Design review of a minibinder against a halocyanin domain protein

The target is a halocyanin domain protein from Halobacteriales, and the sequence may cover only one domain of it.

Target sequence: MLAATGSAVAAALAGCLGGGGPSATSDDWEYLEDGPDYGGWFDDTGNFEGTVDWTGRDSVTIDVGAGDDGRLFAPPAVRVDAGTTITWEWSGAGGPHNVVAEDGSFDSGSSTASGDATYEYTPESTGTYRYVCVPHESMGMVGAVDVV

Starting binder, a helical design of 70 residues: SAFAEFFDGEPSEEYWKIYEKYLYELRKNLTEEGLEKYKEEAKKEIGEEAAEFVKEQLDRLWERYKRRNR

The site is built mostly from loops. Target residues P96, V134, P135 and M139 offer nonpolar surface, with W41 further along, while D44, E102, D107 and E137 supply negative charge. The starting binder meets it mainly through helix 2 (W16, E20, L23, Y24, R27) and helix 4 (F53, Q57, R60, L61, R64, R67, R68).

All structures are models, and every effect on binding is predicted from them, not measured. Substitutions are always in the binder, and each step is made on the current lead and compared with it.

Step 1. Should E10R/E13K/W16M be adopted, the target is predicted to be held about equally tightly. Loop residue 10 gives up its salt bridge to target R71, and K13 makes no lasting contact. W16 lies against target P96, P135, H136 and M139, whereas methionine only grazes the prolines. The binder shifts, bringing its Y19 and L23 onto target P135, which may offset the losses. The starting design remains the lead.

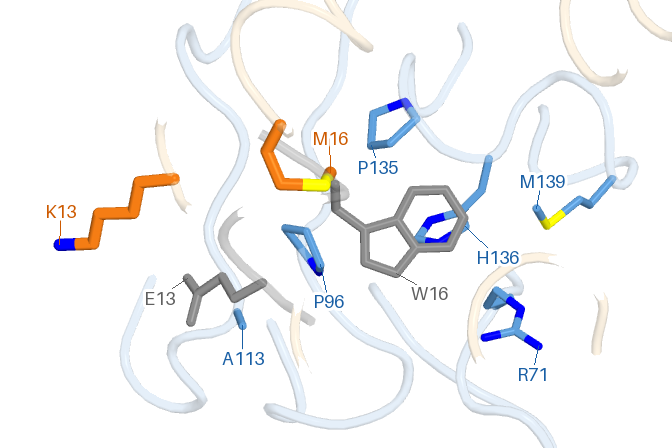
W16M and E13K near target R71, P96, A113 and P135, with old side chains gray, new ones orange and target residues blue. Throughout, dashed lines are the polar contacts of just the one model drawn; the discussion ignores those that don't recur across predictions.

Step 2. Introduced into this binder, E20F/R27M/R68K is a large predicted setback. No reliable bound arrangement emerges. Phenylalanine cannot reproduce the hydrogen bonds from E20 to target N98 and S111, and methionine cannot replace the salt bridges from R27 to target E102 and E137. Either loss could matter, as could shortening residue 68.

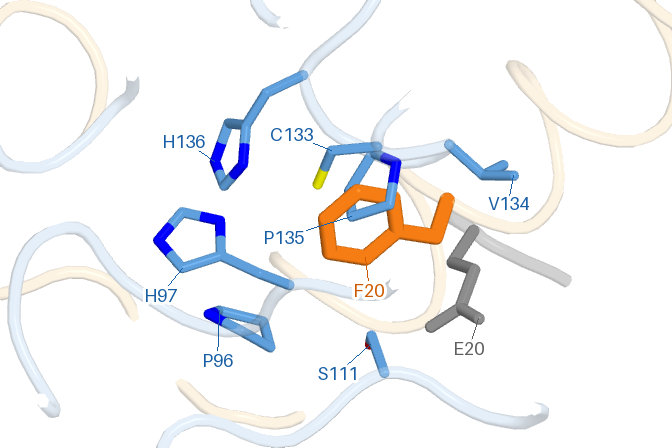
E20F, laid onto the earlier design's pose, near target P96, S111, V134 and P135.

Step 3. Predicted binding after E10S/E20R is worse than that of the current lead, and the variant's placement is uncertain. Serine forfeits the salt bridge to target R71, while arginine puts a long hydrogen-bond donor where E20 accepts bonds around target S111. Step 1 tolerates losing that bridge, so suspicion falls on position 20.

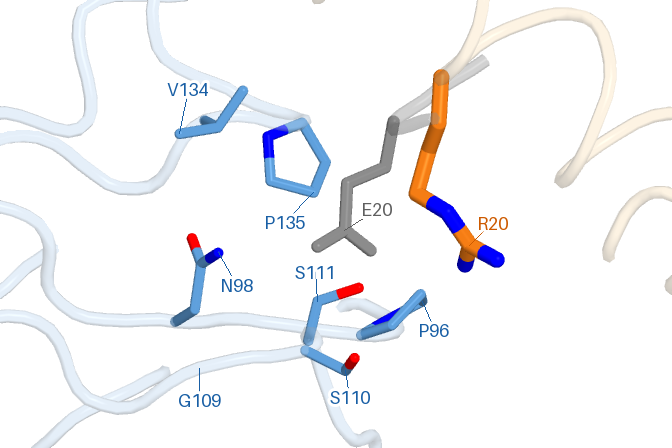
E20R near target N98, S110, S111 and V134.

Step 4. W16H/Q57F in the binder: likely a poorer binder than the current lead. The model finds no dependable docking. Histidine offers a smaller, more polar ring to the target's prolines, and phenylalanine cannot keep the hydrogen bond from Q57 to target S138. Their effects cannot be separated here.

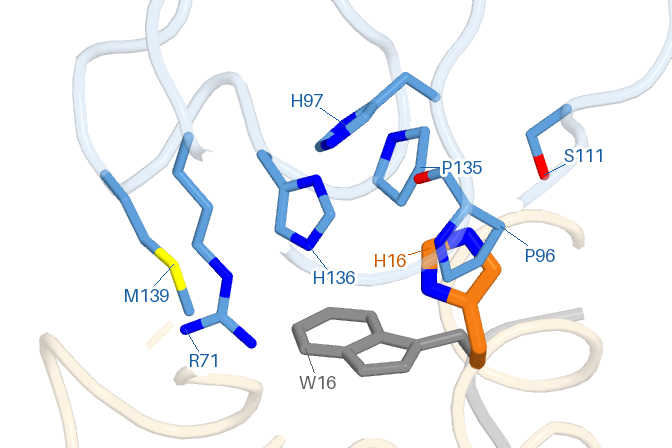
W16H, laid onto the earlier design's pose, near target P96, P135, H136 and M139.

Step 5. The W16S/E36K variant, set against the current lead, is predicted to be a weaker binder, again with no settled placement. E36, on helix 3, has no regular contact with the target. The likelier cause is therefore the small, polar serine, a poor cover for target P96 and P135.

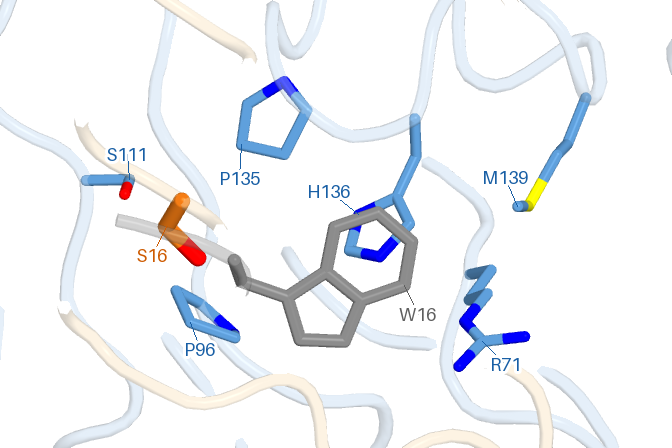
W16S near target P96, P135, H136 and M139.

Step 6. With Q57Y, the binder appears in the model to bind less tightly. The complex is too uncertain to show new contacts. Glutamine hydrogen-bonds to target S138, and a rigid, bulky tyrosine probably cannot put its hydroxyl in the same place.

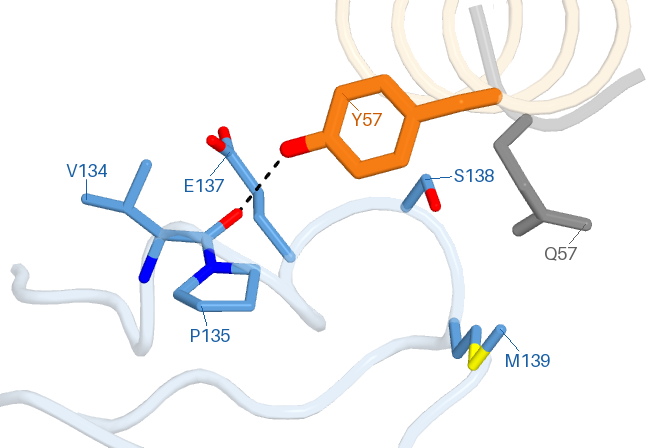
Q57Y near target E137, S138 and M139.

Step 7. Should Y24R be adopted, the target is expected to be held more tightly. The tyrosine's hydrogen bond to target D107 becomes a salt bridge, and arginine also reaches the backbone of target G109. A long, positive side chain with several donors appears well matched to this acidic loop. Y24R is carried forward in the new lead.

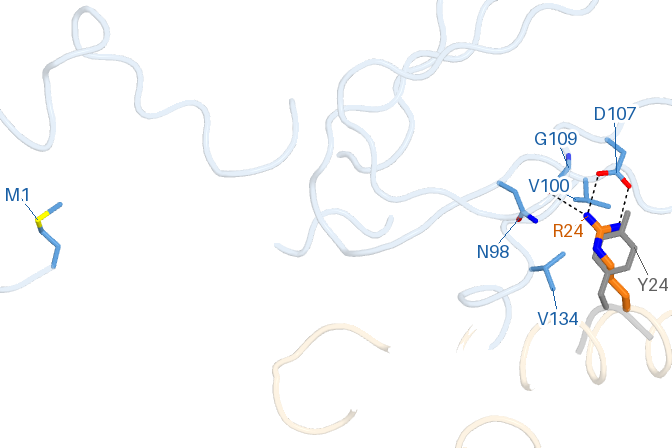
Y24R near target V100, D107, G109 and V134.

Step 8. Introduced into the current lead, R64E is a major setback for predicted binding, leaving no trustworthy complex. R64 forms a salt bridge with target D44 and hydrogen-bonds to the backbone of target W41 and E137. Glutamate cannot donate those bonds and is probably repelled by the nearby acids.

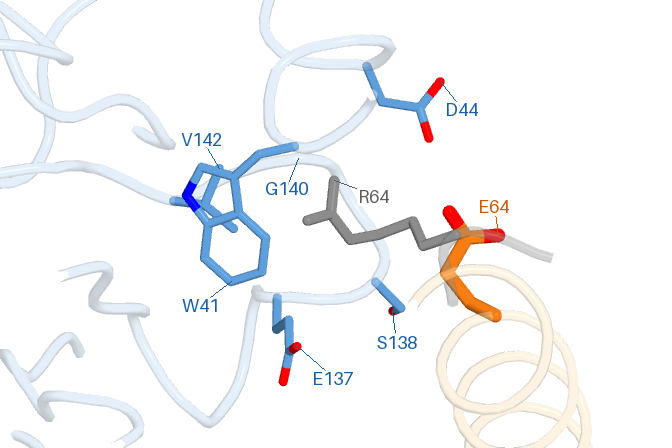
R64E near target W41, D44, E137 and S138.

Step 9. Computed binding after R24L/R67H/R68N is worse than that of the current lead. L24 loses hold of target D107 and G109, and H67 no longer pairs with target D44. N68 still touches target W41 but drops G40 and the salt bridge to E102. Charge pairing is lost on both helices, so no single substitution can be blamed.

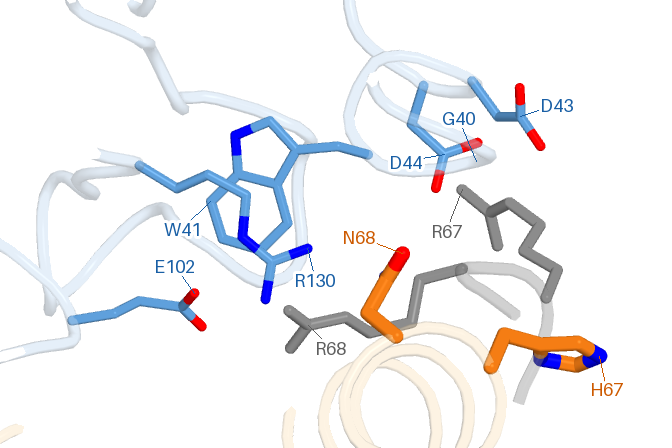
R68N and R67H near target G40, W41, D44 and E102.

Step 10. L23M in the binder: likely on par with the current lead. Methionine rests against target V134 just as leucine does, suggesting that either nonpolar chain serves. The lead keeps leucine.

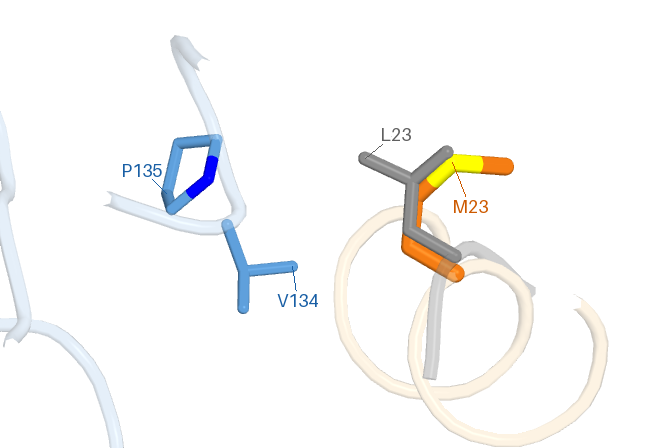
L23M beside target V134 and P135.

Step 11. The W16V/L30M/A50K variant, set against the current lead, is predicted to be a much stronger binder. Valine keeps the contact with target P96 but releases P135 and H136. Binder Y19 now hydrogen-bonds to the backbone of target P135, L23 leans on that proline, and A2 reaches target M139. Positions 30 and 50 make no sustained contact before or after.

A smaller nonpolar residue at 16 plausibly lets the binder settle differently, although methionine brings similar Y19 and L23 contacts in step 1 without a net gain. Indirect help from the other substitutions cannot be excluded, and all three enter the new lead.

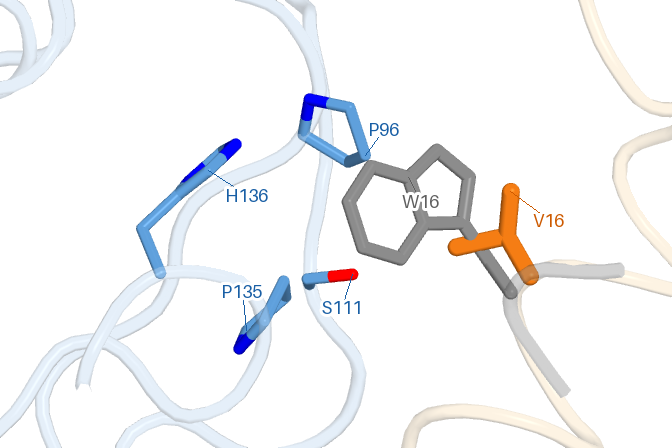
W16V near target P96, S111, P135 and H136.

Step 12. With V16Q/L23Y/R24H, the modelled binder appears to bind far less tightly. Q16 touches both target prolines and Y23 gains a hydrogen bond to target E137, but H24 only brushes target V100 and loses D107 and G109. Binder Y19 and E20 also lose their bonds to the target backbone. The new contacts evidently do not compensate.

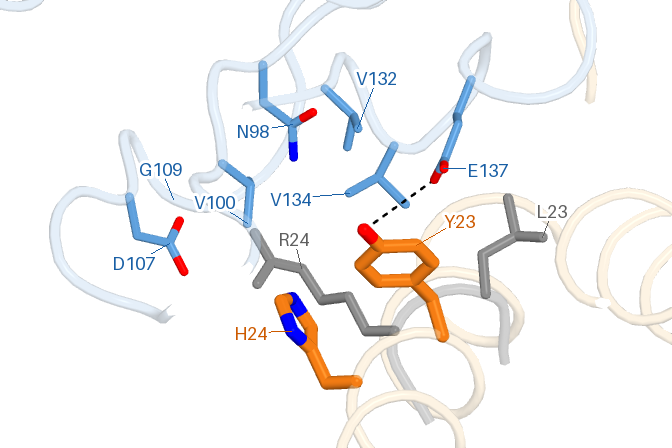
R24H and L23Y near target V100, D107, G109, V134 and E137.

Step 13. Should L23Q/R68K be adopted, the target is predicted to be held much more weakly. Q23 stays on target V134 but leaves P135, and the neighboring Y19 hydrogen bond disappears. K68 retains target W41 and E102, yet brings its charge close to target R130. Both a polar amide on a nonpolar patch and repulsion between like charges may contribute.

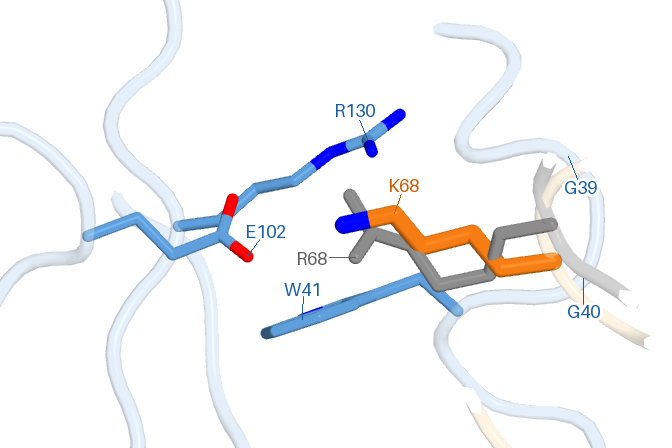
R68K near target W41, E102 and R130.

Step 14. Introduced into the current lead, L61H is a severe predicted setback, with no credible docking. Leucine on helix 4 lies against target E137 in a nonpolar contact. A flat, polar ring probably fits that space badly, despite the acid nearby.

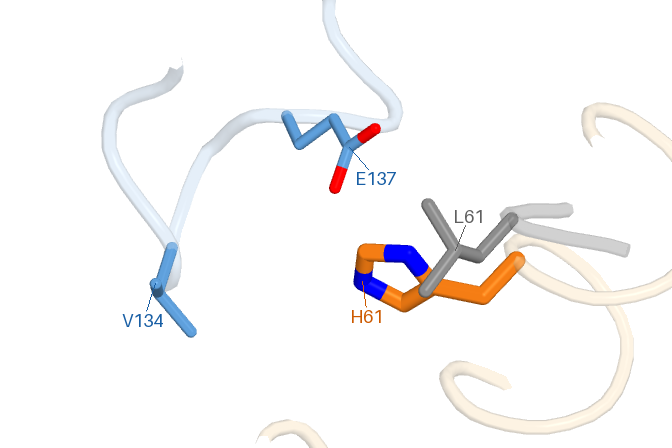
L61H near target V134 and E137.

Step 15. Predicted binding after A2E/R27K/Q57H is far worse than that of the current lead. K27 forms salt bridges with target E102 and E137, and H57 keeps the bond to target S138, so these contacts do not explain the drop. More telling may be that E2 leaves target M139, binder Y19 and L23 lose their interactions with target P135, and R68 parts from target W41.

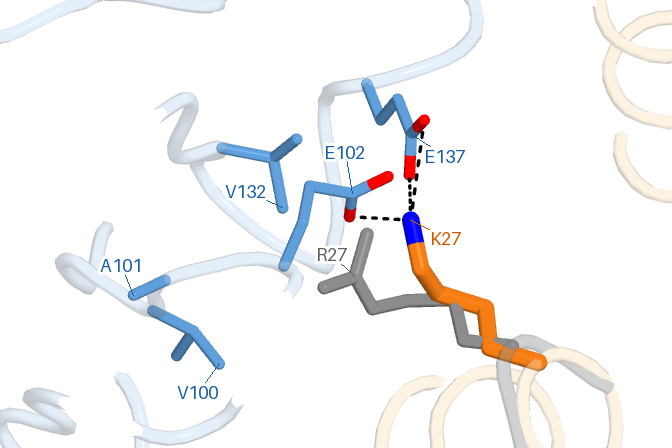
R27K near target V100, E102 and E137.

Step 16. R24E/L61M in the binder: likely a far poorer binder than the current lead. E24 still touches target V134 but loses D107 and G109, while M61 moves from target E137 to S138. Reversing the charge beside D107 is the more obvious liability, though it is not tested alone.

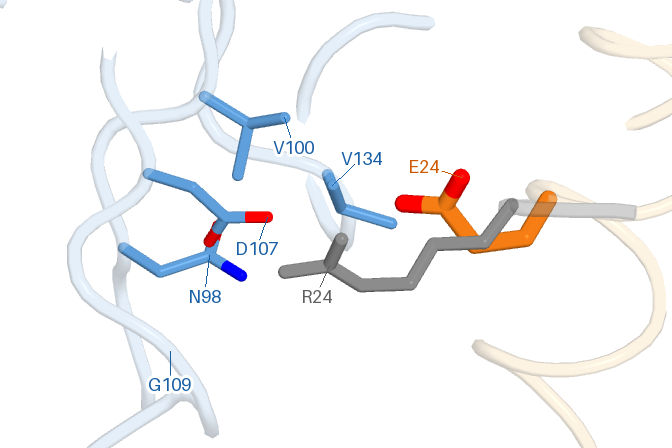
R24E near target V100, D107, G109 and V134.

Step 17. The L23M/R68I variant, set against the current lead, is computed to be a stronger binder. M23 only skims target V134 and S138. I68 gives up the salt bridge to target E102 and nestles against G40 and W41, a surface that suits an uncharged, branched chain. L23M is neutral in step 10, which points to R68I, although that comparison uses an earlier lead. Both substitutions are carried forward.

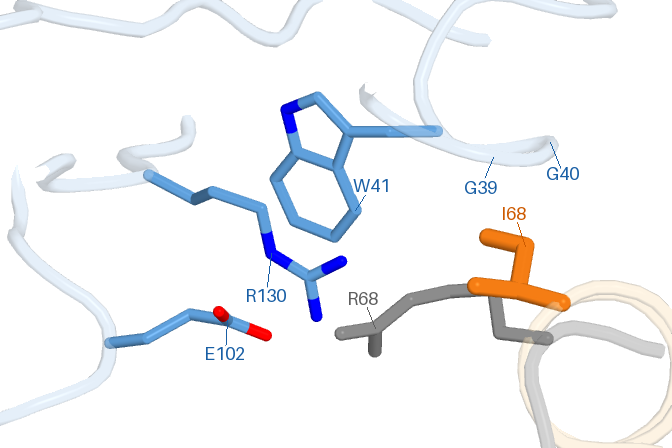
R68I near target G40, W41, E102 and R130.

Step 18. With E20Y, the binder appears in the model to bind far less tightly. Tyrosine keeps the hydrogen bonds to target S111, adds one to N98 and touches S110 and P135. However, binder R24 loses target G109 and V134, and binder F3 loses target P96. The ring may gain its contacts by displacing more valuable ones, and the lead keeps glutamate.

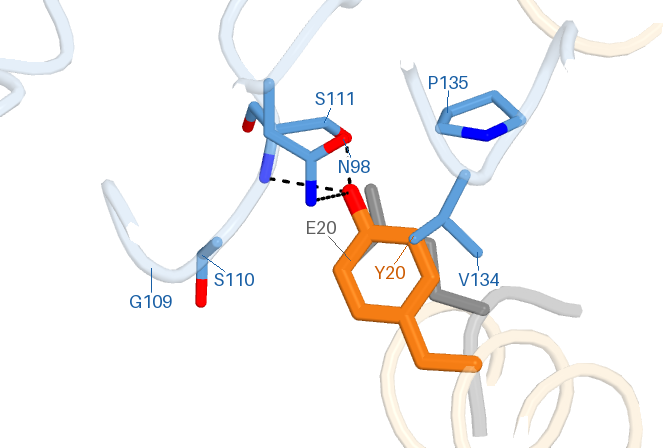
E20Y near target N98, S110, S111, V134 and P135.

The best design overall comes from step 17 and carries W16V/L23M/Y24R/L30M/A50K/R68I. Its modelled interface is confident, and it is predicted to bind far better than the starting design.

Final sequence: SAFAEFFDGEPSEEYVKIYEKYMRELRKNMTEEGLEKYKEEAKKEIGEEKAEFVKEQLDRLWERYKRINR

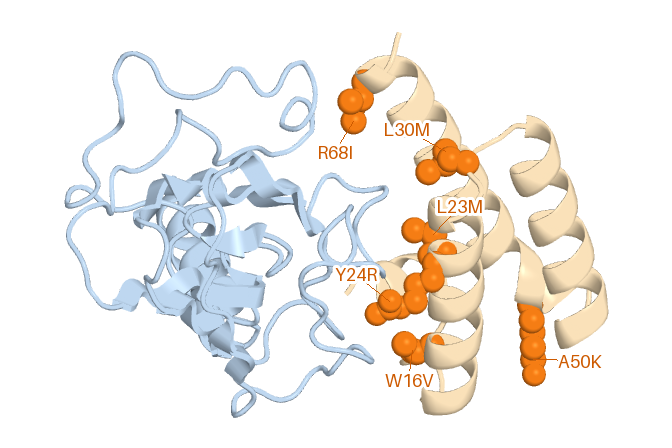
The final complex, with the target pale blue, the binder pale orange and side chains that differ from the start as orange spheres.

For this target, the predictions favor arginines facing the acidic loops: binder R24 at target D107 and G109, R64 and R67 at D44, and R27 at E137. Single substitutions support this most directly at 24 and 64. They also favor keeping binder E20 at target S111 and Q57 at target S138, with Y19 bonded to the backbone of target P135.

Elsewhere the preference is for nonpolar side chains of modest size: binder V16 alongside F3 at target P96, A2 at M139, leucine or methionine at 23 near V134, L61 against E137 and I68 against G40 and W41. Individual substitutions argue against tyrosine at 20 or 57, glutamate at 64 and histidine at 61. Combined ones caution against polar residues at 16 or 23, an acid at 24 and lysine at 68 near target R130. Added contacts tend not to help when the binder's hydrogen bonds to the target backbone at G109, S111 or P135 are lost in exchange.